# Side-chain substitutions in a minibinder for a YDG domain

Target, a YDG domain-containing protein from Cytophagales: MPHFGHVSYYRPGDVLDSRLALSRAGLHRPTRTGVSGSADEGADSIILADQYADDDFREDDLTYSGSGGRDPRSGRQTAHQEMSGRNLYLHKSLENGHPVRVFRRIAVDSGFGYRYEGLYRVVATVYEAGKAGFLVWKFRLVPH

Starting binder, 64 residues: SIEEILRKHSPGLTGEEKASLFEFARMTPAEQDRRLAELALEGASLRVMFAFVSVYVDLYVMRQ

Backbone model:
Amino acid sequence: MPHFGHVSYYRPGDVLDSRLALSRAGLHRPTRTGVSGSADEGADSIILADQYADDDFREDDLTYSGSGGRDPRSGRQTAHQEMSGRNLYLHKSLENGHPVRVFRRIAVDSGFGYRYEGLYRVVATVYEAGKAGFLVWKFRLVPH
Amino acid sequence: SIEEILRKHSPGLTGEEKASLFEFARMTPAEQDRRLAELALEGASLRVMFAFVSVYVDLYVMRQ
Repeated sequence: MPHFGHVSYYRPGDVLDSRLALSRAGLHRPTRTGVSGSADEGADSIILADQYADDDFREDDLTYSGSGGRDPRSGRQTAHQEMSGRNLYLHKSLENGHPVRVFRRIAVDSGFGYRYEGLYRVVATVYEAGKAGFLVWKFRLVPH
Repeated sequence: SIEEILRKHSPGLTGEEKASLFEFARMTPAEQDRRLAELALEGASLRVMFAFVSVYVDLYVMRQ
């Protein structure tokens, strides 16, 4: 069951060591996927991969690309993304306005950490052709 | 119910858009995915896309 909002005493700017640490803290429960939540209640947390780090010079807003239709070996988009899987969670969050905890993977001396960026809200979605010409779900989030 | 889902998401649509949405709700998930892609490629408005996707998600939730 999703938990919306801050968890315990964790604050924006805190850095956690691993996906396992995020899961144990209740901050981002899945250890292998970047969206936590349910289709019924929405997403309660997301993790931004490196491909979105280049866009973080944009003030406060961010765009999150949906999942699906990728070749698992190369990572290339090879089909249109469906409105399935975790894309459903983010659409539900657009409908209900529940806050989403956002984490960004960052480089640290010992490898990677996960910085808590705070609470965001999904405010828009589009379904449009990405780099490879296949339709991709995109979700725009703003600070809550 | 399907009727409640359609009633929830159809306000603001034209009569023709409502008829298309009602037809969409009766499609299989594979047909619905194809229809969403067609709408996107045809340049359907964000309001129309939101209505169709919202029905899709609510139907998915109802079936779980």

The site combines a target helix (Leu88, His91, Lys92, Leu94, Glu95), strands (Ala124, Val126, Tyr127, Leu135, Trp137, Arg140) and loops (Ala39, Asp40, His80, Glu82, Met83). The binder meets it mainly through its third and fourth helices.

All structures and binding effects here are computed, not observed. Each candidate is built from and compared with the baseline, the best design so far.

## Valine in place of Asp58

Is valine in place of the binder's Asp58 worth trying?

Prediction: Probably not; binding is expected to fall. Asp58, on helix 4, forms a salt bridge with the target's Lys92, though it also lies near the negative Glu95. Valine cannot pair with lysine, which may be why no reliable bound structure emerges.

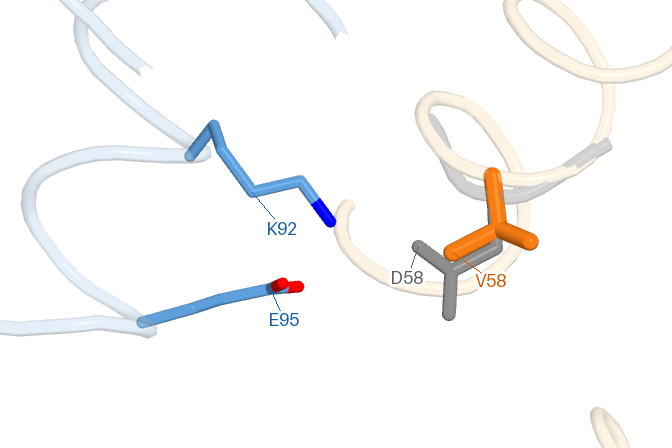
Valine at 58, overlaid on the baseline structure near Lys92 and Glu95, with the old side chain gray, the new one orange and target residues blue. Throughout, dashed lines are the polar contacts of just the one model drawn; the discussion ignores those that don't recur across predictions.

## Arginines in place of Ser54 and Asp58

True or false: arginines in place of both Ser54 and Asp58 would boost affinity.

Prediction: False; modelled affinity goes down. Ser54, on helix 4, hydrogen-bonds to the target's His91 and Glu95, and the candidate finds no convincing placement. Crowding at 54 or a positive charge facing Lys92 could be responsible.

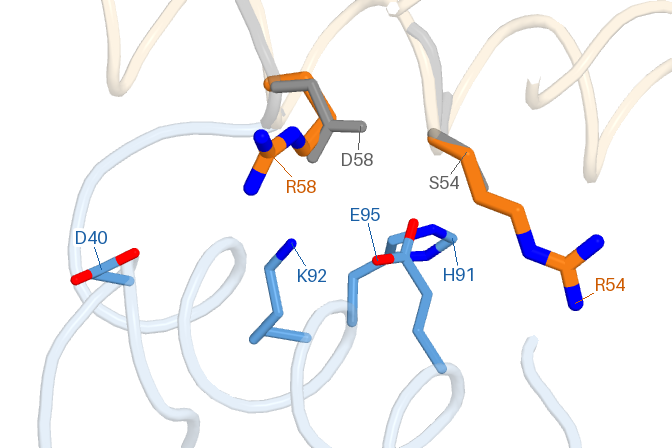
Arginines at 54 and 58, overlaid on the baseline structure near His91, Lys92 and Glu95.

## Glutamine in place of Asp33

Before I order glutamine in place of Asp33, does it hurt binding?

Prediction: No, it should help greatly. Asp33, on helix 3, rests against the target's Glu82, putting like charges together. Neutral glutamine keeps that packing, reaches Met83 and hydrogen-bonds to its backbone, while the binder's Tyr56 loses its own bond to that backbone. Relief of the repulsion probably contributes to the gain. This candidate becomes the baseline.

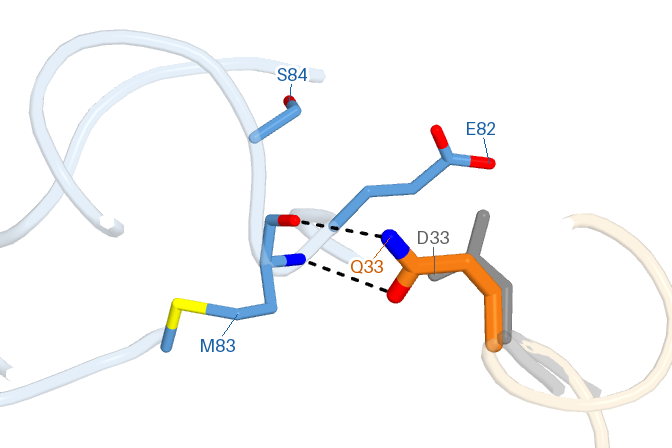
Glutamine at 33 beside the target's Glu82, Met83 and Ser84.

## Glutamate in place of Val61

Any binding penalty from glutamate in place of Val61?

Prediction: Yes, a penalty is expected. Like valine, glutamate at this helix 4 position lies against the target's Ala39 and Asp40, and it adds a salt bridge to Lys92. However, Gln33 stops packing on the target's Met83, and Tyr56 on its Leu88. Those losses may outweigh the new ion pair.

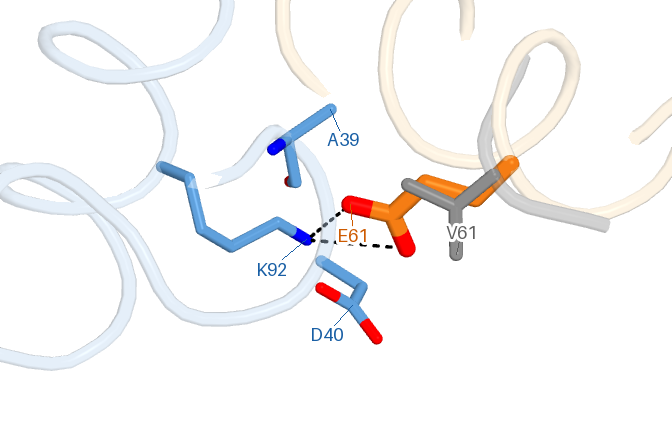
Glutamate at 61 with the target's Ala39, Asp40 and Lys92.

## Tyrosines in place of Gln33 and Leu36

Can you tell me whether tyrosines in place of Gln33 and Leu36 damage the interface?

Prediction: Yes, binding likely suffers badly. On helix 3, Gln33 engages the target's Glu82 and Met83, while Leu36 only grazes Met83 and Tyr127. The candidate yields no dependable complex. The rings may be too bulky, but neither can be blamed individually.

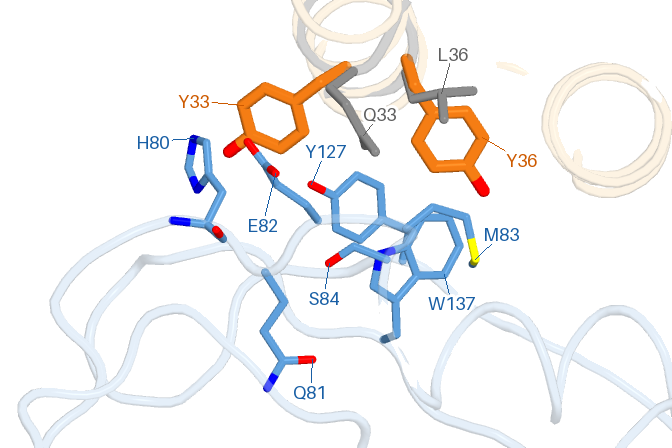
Tyrosines at 33 and 36, overlaid on the baseline structure near Glu82, Met83, Tyr127 and Trp137.

## Glutamine in place of Asp58

Would glutamine in place of Asp58 be worthwhile?

Prediction: Probably not; weaker binding is expected. Glutamine hydrogen-bonds to the target's Glu95 instead of repelling it, and the binder's Lys8 no longer lies near the target's Lys92. But the salt bridge to Lys92 is gone, and it appears to be worth more than those benefits.

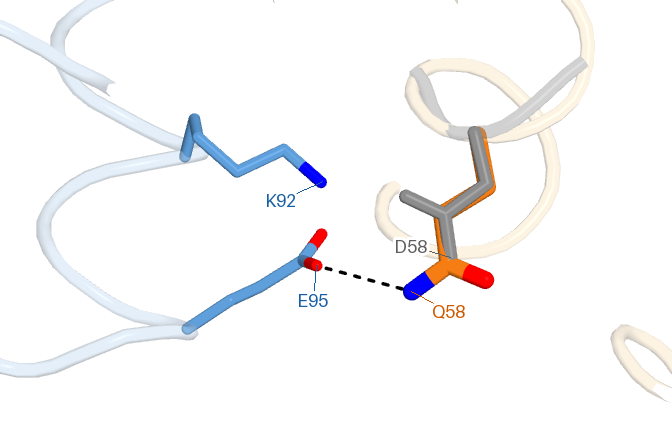
Glutamine at 58 with the target's Lys92 and Glu95.

## Phenylalanine in place of His9

True or false: phenylalanine in place of His9 would raise affinity.

Prediction: True; computed affinity rises sharply. His9, on helix 1, hardly reaches the target's Glu95, whereas phenylalanine packs against it, taking over from the binder's Phe50. Leu36 also settles onto the target's Trp137, and Lys8 is clear of Lys92. The larger, nonpolar ring may seat the whole binder better. It joins Gln33 in the baseline.

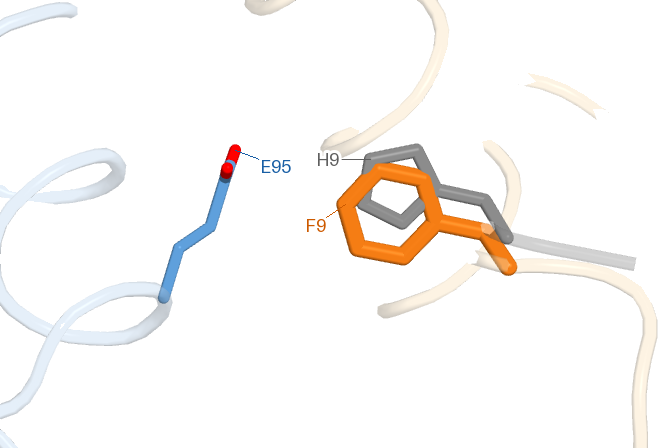
Phenylalanine at 9 beside the target's Glu95.

## Valine in place of Ala37

Before valine in place of Ala37 goes on the order sheet, does it hurt binding?

Prediction: Yes, modelled binding suffers severely. Ala37, on helix 3, just brushes the target's His80, Tyr127 and Leu135. With valine, no trustworthy bound arrangement appears. Light contact need not mean spare room, and a branched side chain may not fit.

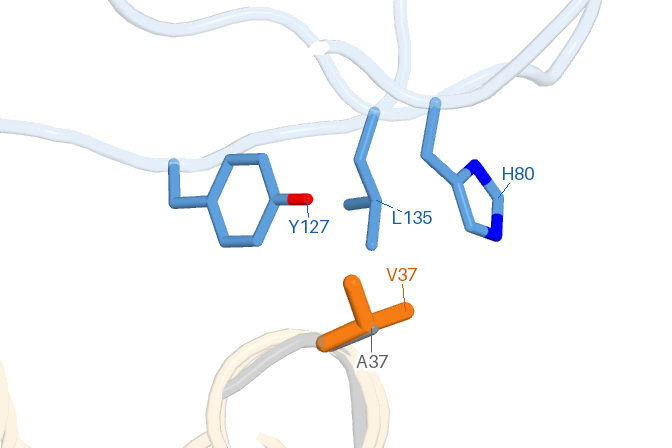
Valine at 37, overlaid on the baseline structure near His80, Tyr127 and Leu135.

## Leucine in place of Met49

Is there a binding penalty for leucine in place of Met49?

Prediction: Yes, a heavy one is expected. Met49, on helix 4, lies against the target's Tyr127, and the leucine candidate has no well-defined placement. Both residues are hydrophobic, so shape probably matters: slender, flexible methionine can adapt to a ring in ways branched leucine cannot.

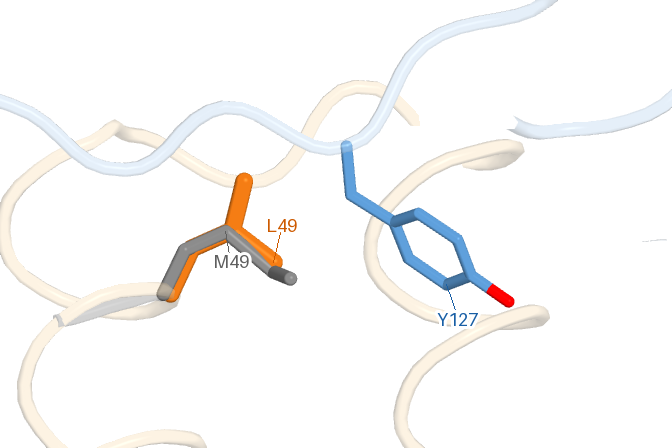
Leucine at 49, overlaid on the baseline structure near Tyr127.

## Leucine in place of Phe9

Could you say whether leucine in place of Phe9 damages the interface?

Prediction: Yes, binding likely weakens a great deal. Phe9 rests on the target's Glu95, while leucine leaves the binder without a credible docked position. Hydrophobicity alone seems insufficient here, and a broad, flat ring may be needed.

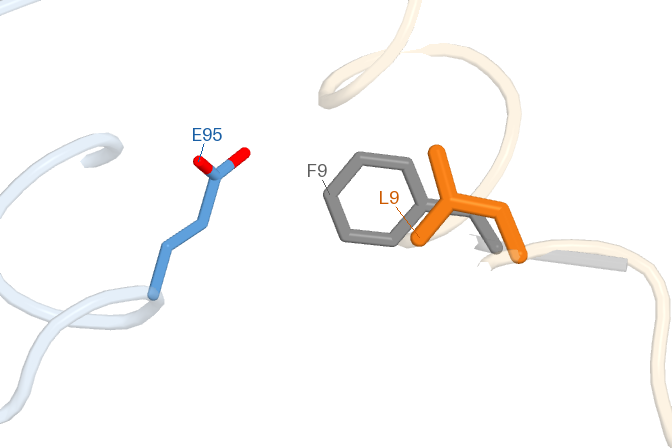
Leucine at 9 near the target's Glu95.

## Aspartate in place of Leu36

I'm considering aspartate in place of Leu36. Worth it?

Prediction: Probably not; binding is expected to drop steeply. Leu36 now packs against the target's Trp137, and the aspartate candidate gives no reliable complex. Burying a charge among nonpolar side chains costs it the water around it, a plausible explanation.

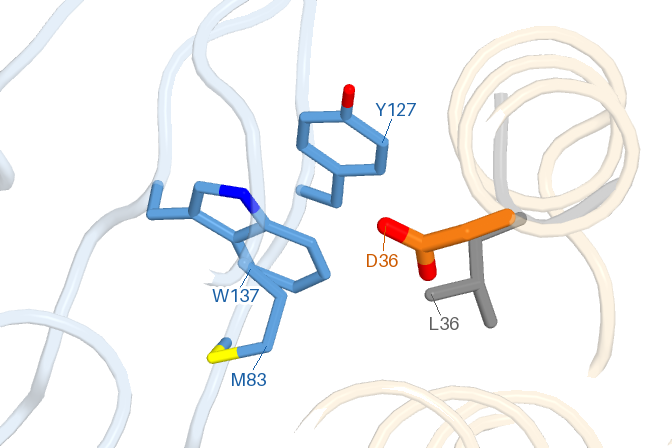
Aspartate at 36, overlaid on the baseline structure near Met83, Tyr127 and Trp137.

## Serine in place of Lys8, tryptophan in place of Val57

True or false: serine in place of Lys8, with tryptophan in place of Val57, would strengthen binding.

Prediction: False; modelled affinity falls sharply. Lys8, on helix 1, only skims the target's Glu95, and serine makes no lasting contact. Val57, on helix 4, nestles among the target's Met83, Leu88 and His91. Tryptophan instead packs on Ala39, Leu88 and Lys92 and hydrogen-bonds to the Ala39 backbone.

The binder shifts: Gln33 loses its hold on Glu82 and the Met83 backbone, and Leu36 leaves Trp137. Tryptophan's bulk is the likelier cause, though it is not tested alone.

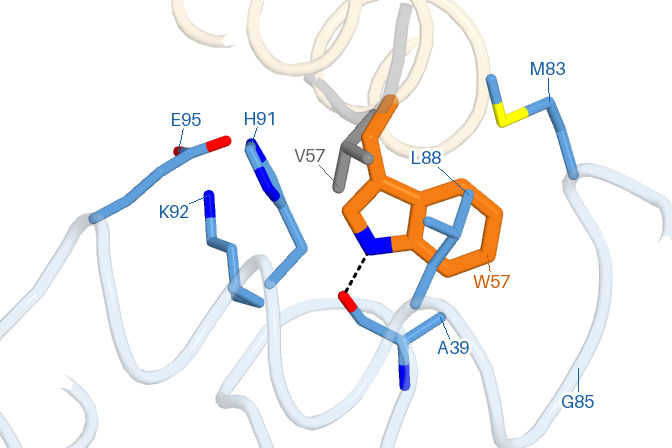
Tryptophan at 57 among the target's Ala39, Met83, Leu88, His91 and Lys92.

## Tyrosine in place of Phe9

Before I order tyrosine in place of Phe9, will binding suffer?

Prediction: No, it should be essentially neutral. Tyrosine trades packing against the target's Glu95 for a hydrogen bond to it. Together with the histidine and leucine results, this suggests a preference for a six-membered aromatic ring. The baseline keeps Phe9.

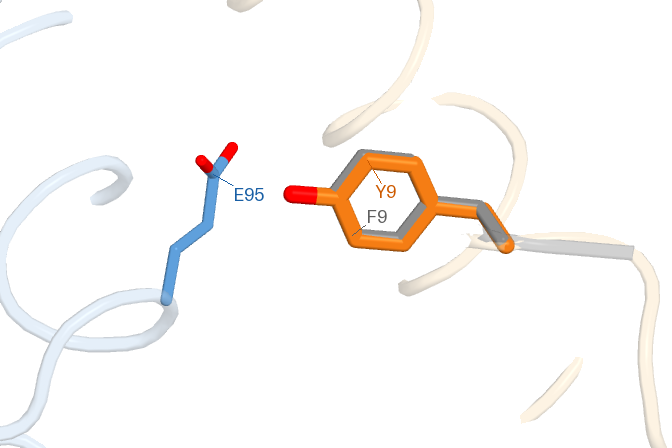
Tyrosine at 9 beside the target's Glu95.

## Glutamate in place of Leu46, tyrosine in place of Phe50

Any penalty from glutamate in place of Leu46 together with tyrosine in place of Phe50?

Prediction: None; a gain in binding is expected. Both sit on helix 4. Leu46 grazes the target's Thr125 and Val126, and glutamate is similarly peripheral, near Ala124, Val126 and Arg140. Tyrosine packs on His91 and Leu94 as phenylalanine does. An acid near Arg140 might help, but no salt bridge appears, and the contacts do not explain the gain. Both substitutions enter the baseline, with the credit unassigned.

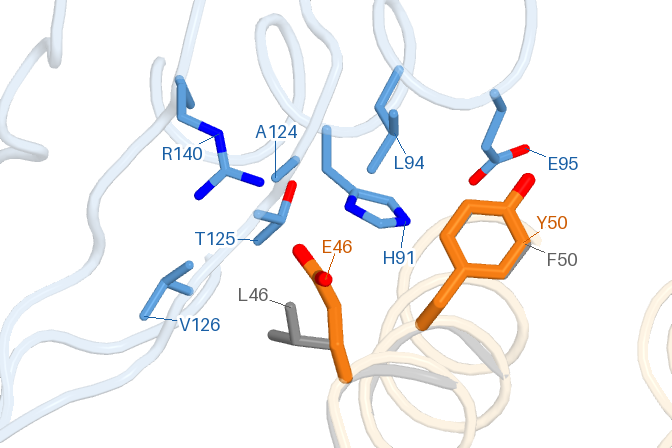
Glutamate at 46 and tyrosine at 50 with the target's His91, Leu94, Val126 and Arg140.

## Histidine in place of Leu41, asparagine in place of Tyr50

Can you tell me whether histidine in place of Leu41, plus asparagine in place of Tyr50, harms the interface?

Prediction: No, binding likely holds. On helix 3, histidine keeps leucine's contact with the target's Leu135. Asparagine gives up His91, stays on Leu94 and hydrogen-bonds to the Thr125 backbone. The binder's Leu36 also gains packing on Tyr127, and its Val57 on Lys92. Gains and losses may cancel, and the baseline is unchanged.

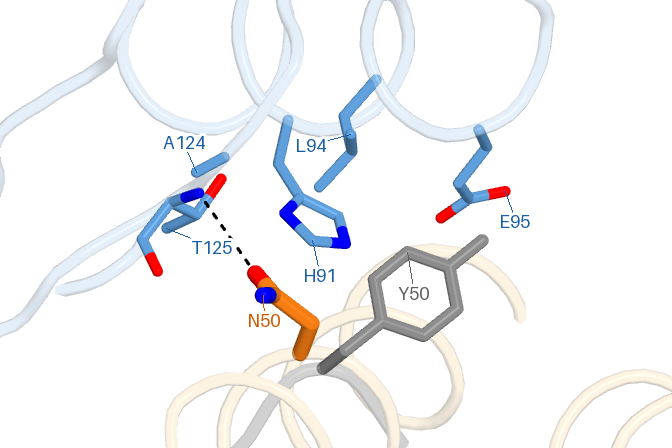
Asparagine at 50 with the target's His91, Leu94 and Thr125.

## Glycine in place of Lys8, methionine in place of Leu41

Is glycine in place of Lys8, with methionine in place of Leu41, worth making?

Prediction: Not for binding; little change is expected. Methionine packs on the target's Leu135 as leucine does, and glycine gives up only a glancing contact with Glu95. Phe9 also stops packing on Glu95, so that contact alone may not explain the ring's value. Neither substitution is kept.

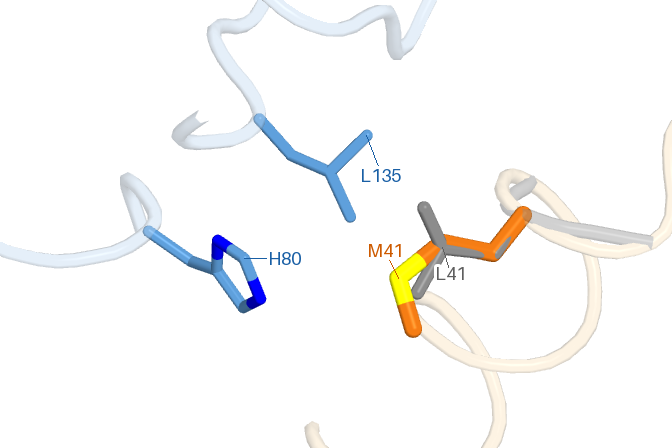
Methionine at 41 with the target's His80 and Leu135.

## Valine in place of Leu41

True or false: valine in place of Leu41 would boost affinity.

Prediction: False; computed affinity stays about level. The shorter valine scarcely reaches the target's Leu135, suggesting that close packing from this position contributes little. The baseline keeps Leu41.

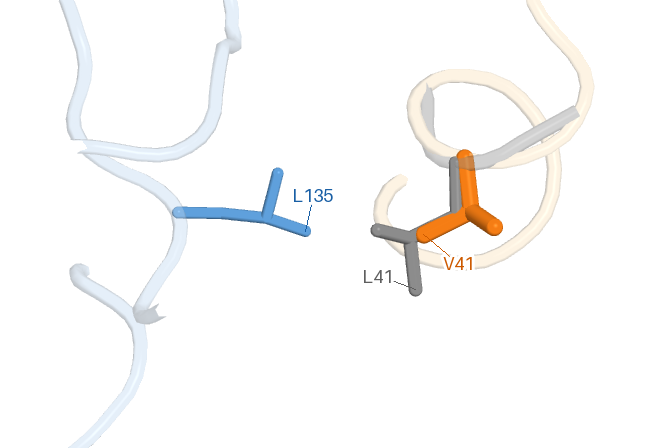
Valine at 41 near the target's Leu135.

## The best design and what this target wants

The best design carries phenylalanine in place of His9, glutamine in place of Asp33, glutamate in place of Leu46 and tyrosine in place of Phe50. It is predicted to bind far better than the start, with a confidently modelled interface.

Final binder: SIEEILRKFSPGLTGEEKASLFEFARMTPAEQQRRLAELALEGASERVMYAFVSVYVDLYVMRQ

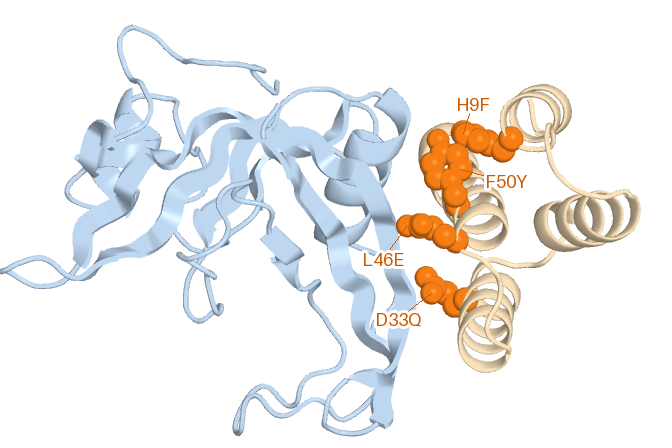
The final complex, with the target pale blue, the binder pale orange and side chains that differ from the start as orange spheres.

The predictions favor a largely nonpolar centre with closely fitted side chains. That means the binder's Leu36 on the target's Trp137, Met49 on Tyr127, small Ala37 nearby, and compact Val57 among Met83, Leu88 and His91. The binder's Ala40, Val53, Tyr56 and Tyr60 add packing but are never varied.

Around this centre, they favor neutral glutamine at 33 beside the target's Glu82 and Met83, aspartate at 58 facing Lys92, and phenylalanine or tyrosine at 9 near Glu95. Ser54 bonds to the target's His91, and Val61 covers its Ala39 and Asp40. Glu46 and Tyr50 are supported as a pair, while binder positions 8 and 41 appear tolerant.

The models argue against acids at 33, 36 or 61, branching at 37 or 49, leucine at 9, loss of the charge at 58, and probably bulk at 57. A new salt bridge or hydrogen bond is not predicted to pay off reliably when it costs existing contacts.